# Fitting a minibinder to a Branchiostoma lectin-like protein

The target is C-type lectin domain family 4 member F-like from Branchiostoma, possibly a single domain of it.

Target sequence: MGKCYRFSVDRKPYNESRATCHEEGGRLATVKNNETHNFLANHVRATTKAHTWIGLSDQETEGLWVWDDGTLRVGDGFWGTKEPNGGTRENCVHIYPDKDYRWNDSTCPSSYYYICEI

Starting binder, 84 residues: QNKKVSKTLIFGYIDKDGKARFIEVDIDKDGNIIPIYAGKYDPKKNKVIKEKRFKIREKIKKKSNKEVFEEVLKDLEEGKLEKV

This is the structural model for those sequences.
Amino acid sequence: MGKCYRFSVDRKPYNESRATCHEEGGRLATVKNNETHNFLANHVRATTKAHTWIGLSDQETEGLWVWDDGTLRVGDGFWGTKEPNGGTRENCVHIYPDKDYRWNDSTCPSSYYYICEI
Amino acid sequence: QNKKVSKTLIFGYIDKDGKARFIEVDIDKDGNIIPIYAGKYDPKKNKVIKEKRFKIREKIKKKSNKEVFEEVLKDLEEGKLEKV
């Protein structure tokens, strides 16, 4: 993998989290394989055990999930059971402790921890 | 001021042996690194273990977070950080 991730110690809304990662020269984390998912999930499980933004949203076009690097999400992803379920109101994705640290869609203004890939 | 942490950076990475590692860097208001902690994950106990602590080095001269990580990691791997 060879990547470094910065795990925030503060909480921010999704778009502020994304802007913060961009200001640092990176982006919100992209989670495109099992190794990355397990690494990030295990860190959150070992530390904050709290909702944590990753860089996936459908804010531009409902149902079209796009990573913060601009690529479309492909494959099954790491959704929690019965997710995504939020429709047009829950357009941003976070690690969800209640679903074994898999993905949940949530309202983008919610303030969560966040992960930057750098 | 040894108690005045202004910013904490937590970096996670996979090392050259495939092990999940982390580095925590506390920075004061003047940009000085106060301590550096290096550690690992204990997946059986779902927690991190801080293994080593390192002494304050030089001021962070407006480096990006990526540059901080790369410099600290290099110094750690080369044995250049003074253990506390």

The binder's first strand lies along a target strand, with Ile10 and Gly12 making backbone hydrogen bonds to target Phe7 and Tyr5. Binder Phe11 rests on target Cys4, Arg6 and Ile118. Binder Tyr41 meets Phe39 and His43 on a target helix, while the binder's first helix reaches target Glu24, Ile118 and Cys4.

Every structure and binding effect here is computed, not measured. Each mutant is built on and compared with the template, the best design so far.

## Mutant 1

Q: Does I10F/F11T/K66R improve binding?

A: No, predicted binding is far worse, with no reliable pose. Shrinking Phe11 may uncover the target's Cys4 and Ile118, though the other changes could share the blame.

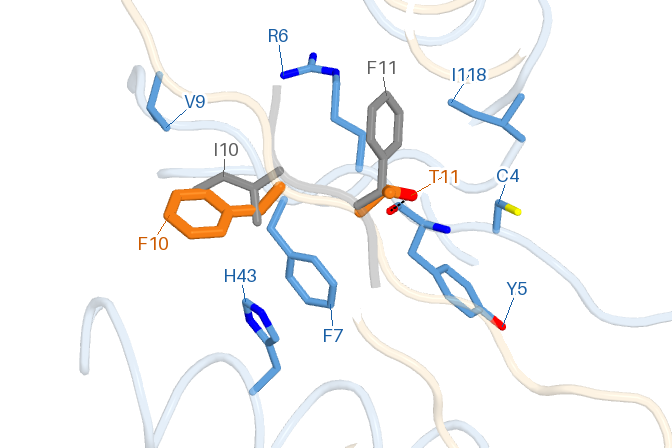
I10F/F11T near target Cys4, Arg6, Phe7 and Ile118, with old side chains gray, new ones orange and target residues blue. Throughout, dashed lines are the polar contacts of just the one model drawn; the text goes by what most predictions agree on, which may be fewer bonds.

## Mutant 2

Q: How does I10E/G12R/N46L/F69Q affect complex formation?

A: It is predicted to be strongly disfavoured, and no convincing complex emerges. Charged side chains on the pairing strand probably suit the target's aromatic surface poorly.

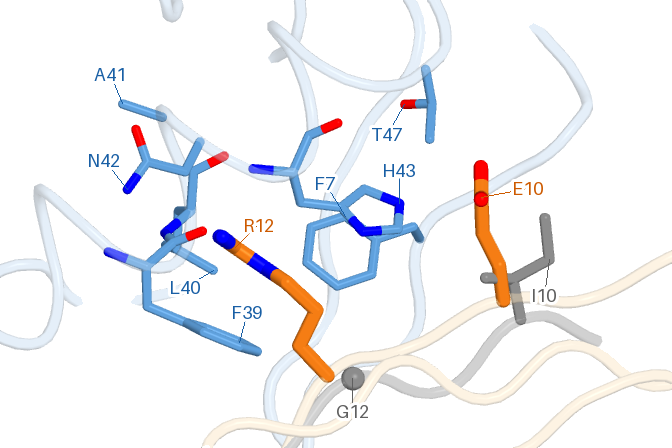
G12R/I10E laid onto the template's pose, near target Phe7, Phe39 and His43.

## Mutant 3

Q: Is L9Y/Y41F an upgrade or a downgrade?

A: A predicted downgrade. Tyr9 gains packing on target Arg6, which binder Asn65 loses. Phe41, on the third strand, lacks the hydroxyl for hydrogen bonding to target His43 and shifts toward Asn42 and Ala46.

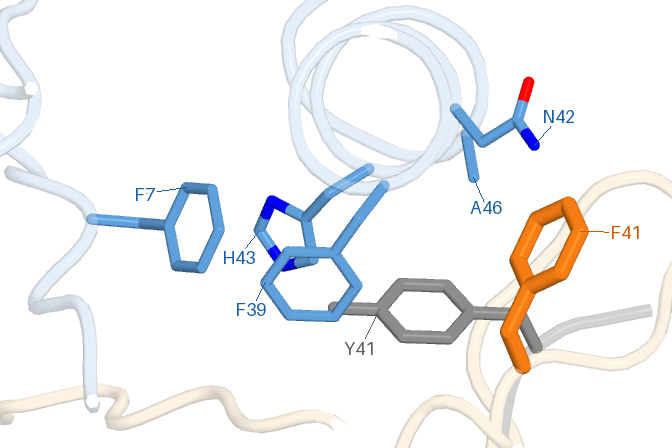
Y41F near target Phe39, Asn42, His43 and Ala46.

## Mutant 4

Q: Does I14L/F22Y strengthen binding?

A: Yes, predicted binding rises, making this the template. Leu14 keeps target Phe39 and trades Met1 for Glu35. Second-strand Tyr22 reaches target Phe7, Phe39 and His43, where Phe22 had no lasting contact. This aromatic packing may outweigh binder Tyr41 leaving Phe39 and His43.

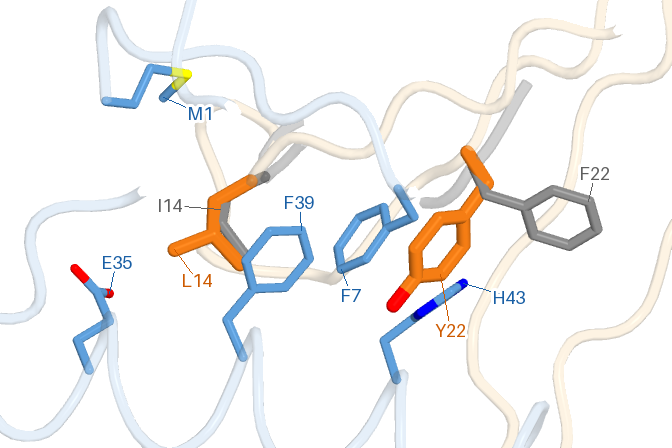
I14L/F22Y near target Phe7, Glu35, Phe39 and His43.

## Mutant 5

Q: What does P35V/K47E do to complex formation?

A: It is predicted to be favoured, and both changes stay. The contacts do not explain why: third-strand position 35 remains off the interface, and fourth-strand position 47 still only grazes target Ala46.

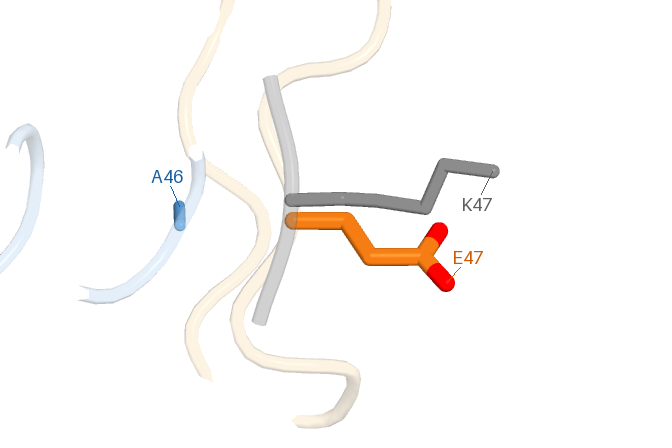
K47E beside target Ala46.

## Mutant 6

Q: Upgrade or downgrade: T8A/R21K/I60V?

A: A predicted upgrade, and the new template. Ala8 loosens from target Val9, Lys21 brushes Phe39, and loop residue Val60 stays clear. Any benefit may be indirect: binder Tyr41 regains target Phe39 and its His43 hydrogen bond, while Tyr22 keeps only His43.

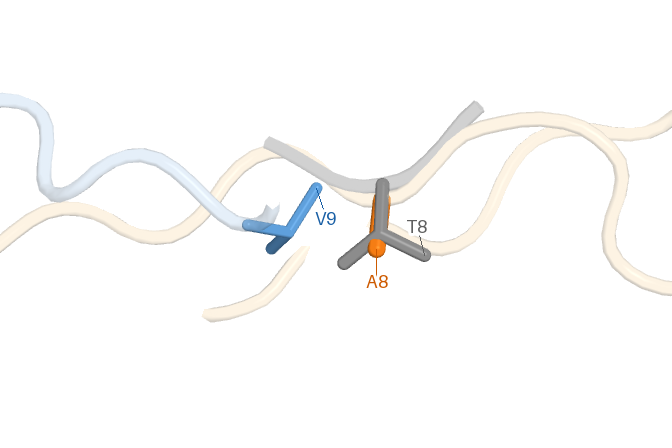
T8A beside target Val9.

## Mutant 7

Q: Does Y13F/Y22W make a better binder?

A: No, it is predicted to bind worse. Phe13 skims the target much as Tyr13 does, but Trp22 loses target His43, suggesting that the larger ring fits poorly.

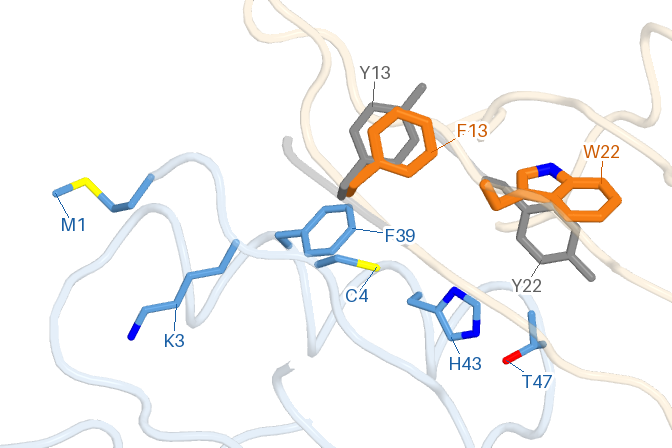
Y13F/Y22W near target Lys3, Cys4, Phe39 and His43.

## Mutant 8

Q: How does complex formation respond to F11Y/Y41F?

A: It is predicted to be disfavoured. Tyr11 preserves the contacts of Phe11. Phe41 gives up target Phe39 and the His43 hydrogen bond, making it the likelier cause.

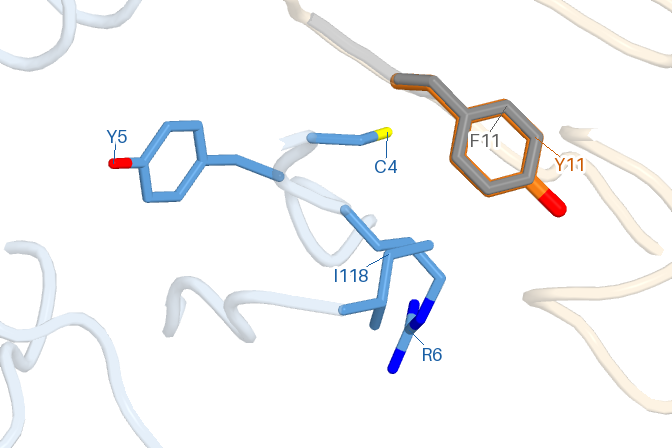
F11Y near target Cys4, Arg6 and Ile118.

## Mutant 9

Q: Is G12L/L14Y a step up or down?

A: A large predicted step down, with no dependable pose. Gly12 pairs with target Tyr5, and a side chain there may crowd the strands apart. Tyr14 also adds bulk where leucine meets target Glu35 and Phe39.

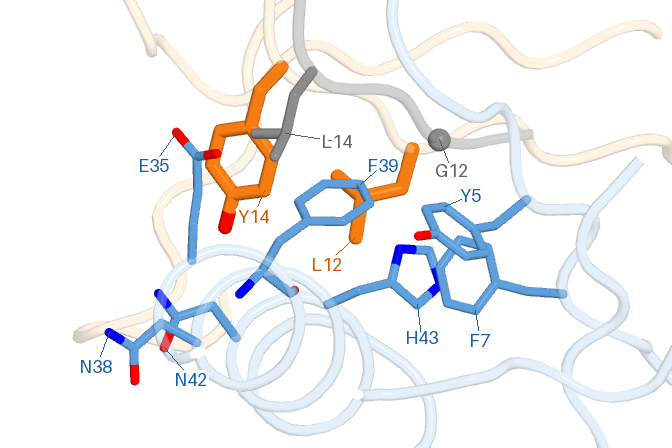
G12L/L14Y laid onto the template's pose, near target Tyr5, Glu35 and Phe39.

## Mutant 10

Q: Does I10H/Y13F/Y22P help binding?

A: No, predicted binding falls sharply, despite added contacts around target Lys3. His10 keeps the backbone bond to target Phe7 but stops packing against it. Pro22 nearly loses His43 and, lacking an amide hydrogen, may disrupt its own strand.

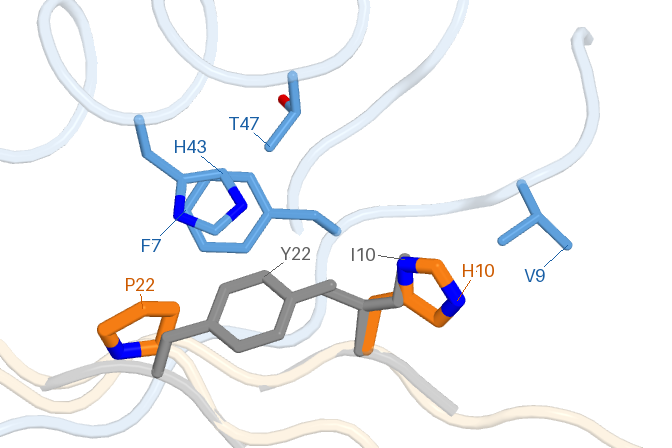
I10H/Y22P near target Phe7, Val9 and His43.

## Mutant 11

Q: What is the effect of G12N/Y22F/V48S on complex formation?

A: It is predicted to be heavily disfavoured, and the pose becomes uncertain. Arginine, leucine and now asparagine at binder position 12 all accompany this result. That suggests little room there, although none is tested alone.

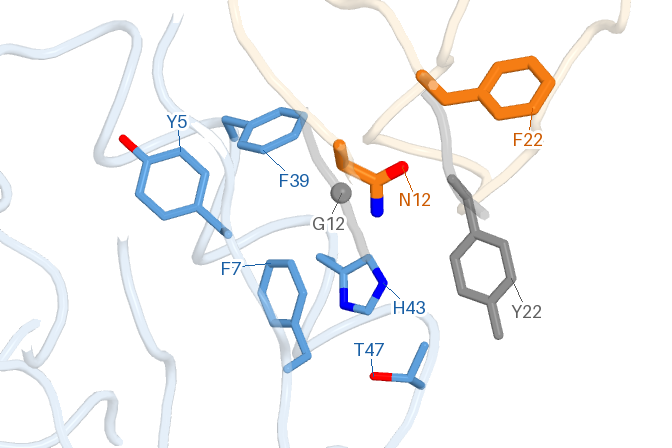
G12N/Y22F near target Tyr5, Phe7, Phe39 and His43.

## Mutant 12

Q: Is A8T/S64T/N65S/K83E an upgrade or a downgrade?

A: A predicted upgrade, so it becomes the template. Loop residue Thr64 newly packs on target Glu24, perhaps through its extra methyl group. Ser65, in the first helix, keeps packing there without the hydrogen bond of Asn65 or its Arg6 contact. Restored Thr8 only grazes target Val9, and Glu83 makes no lasting contact.

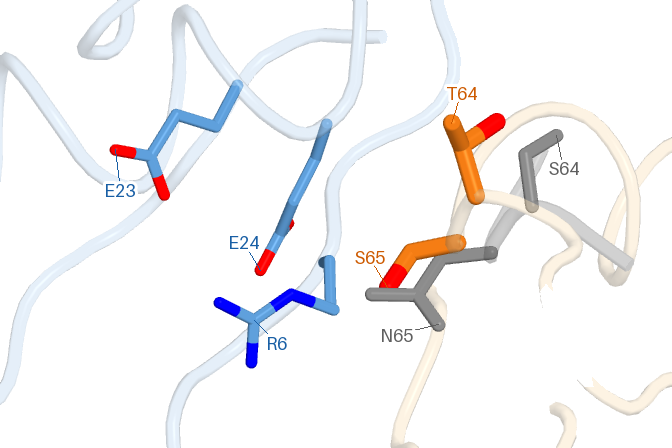
N65S/S64T near target Arg6 and Glu24.

## Mutant 13

Q: Does K21R/Y22F/S65K tighten binding?

A: No, predicted binding weakens. Lys65 forms a salt bridge with target Glu24 but approaches the like-charged Arg6, which may cancel the benefit. Binder Thr64 also loses Glu24, and Phe22 lets go of target His43.

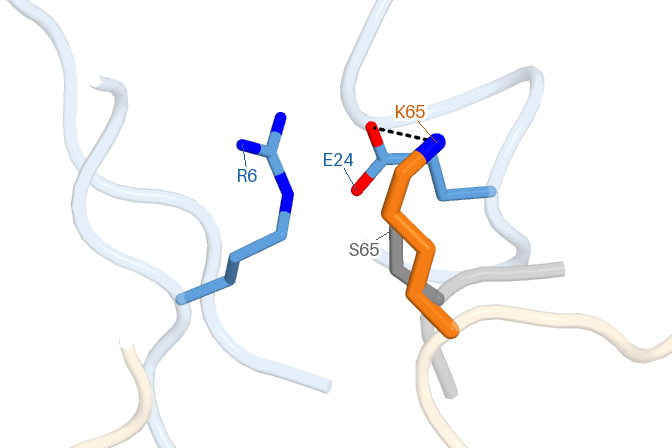
S65K near target Arg6 and Glu24.

## Mutant 14

Q: How does Y22Q/E47L/T64K/F69I affect complex formation?

A: It is predicted to be strongly disfavoured. Gln22 swaps ring packing on target His43 for a hydrogen bond, while binder Tyr41 loses its own bond there and leaves Phe39. That rearrangement may be costly, since Lys64 and Ile69 still touch target Glu24 and Cys4.

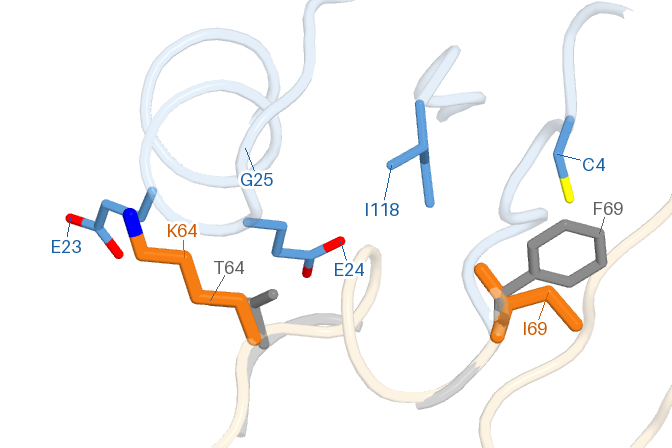
T64K/F69I near target Cys4, Glu24 and Ile118.

## Mutant 15

Q: Upgrade or downgrade: F11Y/Y13V?

A: Neither; a sideways move is predicted, and the template stays. Tyr11 loses target Cys4, but Val13 still covers it. A new backbone bond from binder Leu14 to target Lys3 may help compensate.

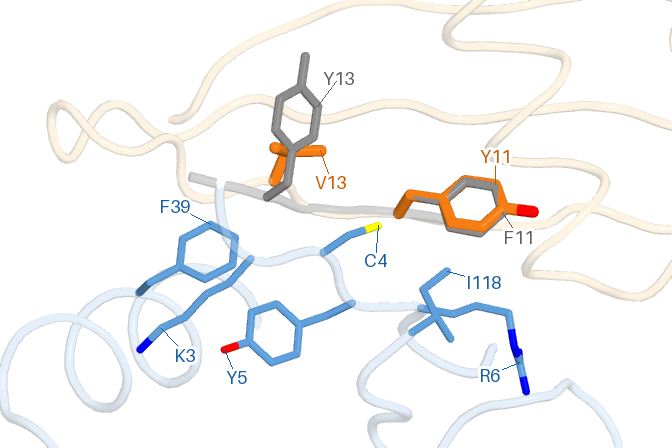
F11Y/Y13V near target Lys3, Cys4, Arg6 and Ile118.

## Mutant 16

Q: Does F11W/L14E/K21M/K66V improve binding?

A: No, it is predicted to bind worse. Trp11 leaves target Cys4 and Ile118 for Tyr5, though Val66 keeps Ile118. Glu14 abandons target Phe39 and Glu35, possibly repelled by the latter's negative charge.

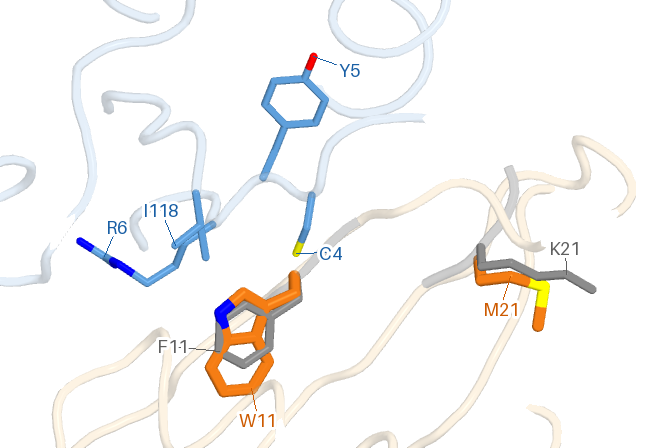
F11W/K21M, with target Cys4, Tyr5, Arg6 and Ile118.

## Mutant 17

Q: What does I10M/E47L/V48L do to complex formation?

A: It is predicted to be disfavoured. Met10 retains the backbone bond but loses packing on target Phe7, which branched isoleucine may fit better. Leu48 gains target Thr47, apparently without making up the difference.

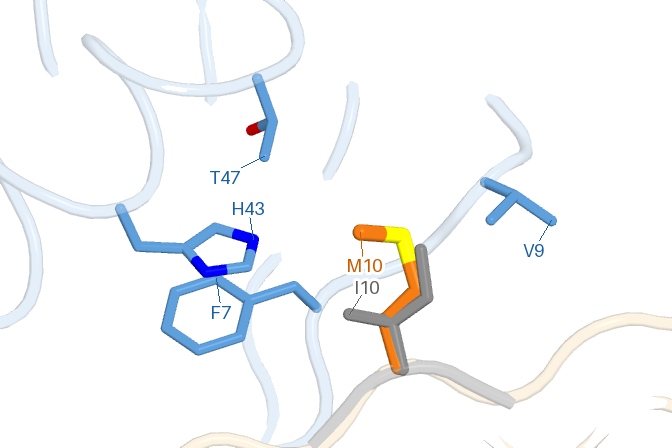
I10M near target Phe7 and Val9.

## Mutant 18

Q: Is T8V/F11Y/Y41A a step up or down?

A: A large predicted step down. Val8 packs on target Val9, and Tyr11 keeps the contacts of Phe11. The likeliest cause is Ala41, which still touches target His43 but can neither hydrogen-bond through its side chain nor reach Phe39.

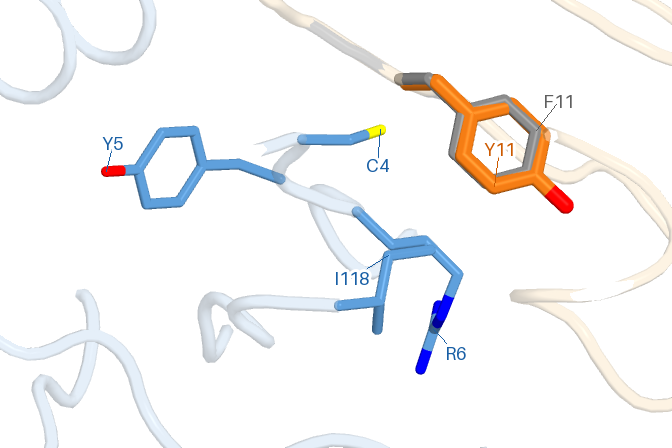
F11Y near target Cys4, Arg6 and Ile118.

## What this target wants

Mutant 12 is the best design overall, with a confidently modelled interface and far better predicted binding than the start. It carries I14L/R21K/F22Y/P35V/K47E/I60V/S64T/N65S/K83E.

Final sequence: QNKKVSKTLIFGYLDKDGKAKYIEVDIDKDGNIIVIYAGKYDPKKNEVIKEKRFKIREKVKKKTSKEVFEEVLKDLEEGKLEEV

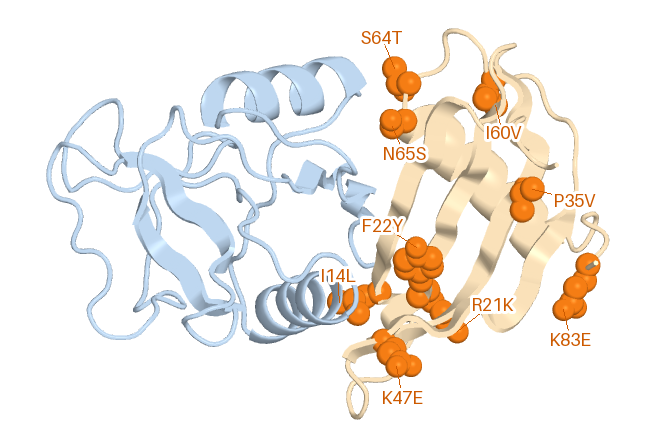
The final complex, with the target pale blue, the binder pale orange and side chains that differ from the start as orange spheres.

Because changes come in groups, each position's preference is an inference. The predictions favor a binder strand paired with target Tyr5 and Phe7, carrying branched, hydrophobic Ile10 and side-chain-free Gly12. Phenylalanine at 11 covers target Cys4, Arg6 and Ile118, and tyrosine there can be tolerated.

Against the target helix, they favor Leu14 on Phe39 and tyrosines at 22 and 41 on His43, with Tyr41 supplying a hydrogen bond. Small polar residues at binder positions 64 and 65 suit target Glu24, while Lys66 and Phe69 cover Ile118 and Cys4.

The predictions argue against any side chain at binder position 12, tryptophan at 11, an acid at 14, replacing Tyr22 or Tyr41, and a positive charge at 65 beside target Arg6.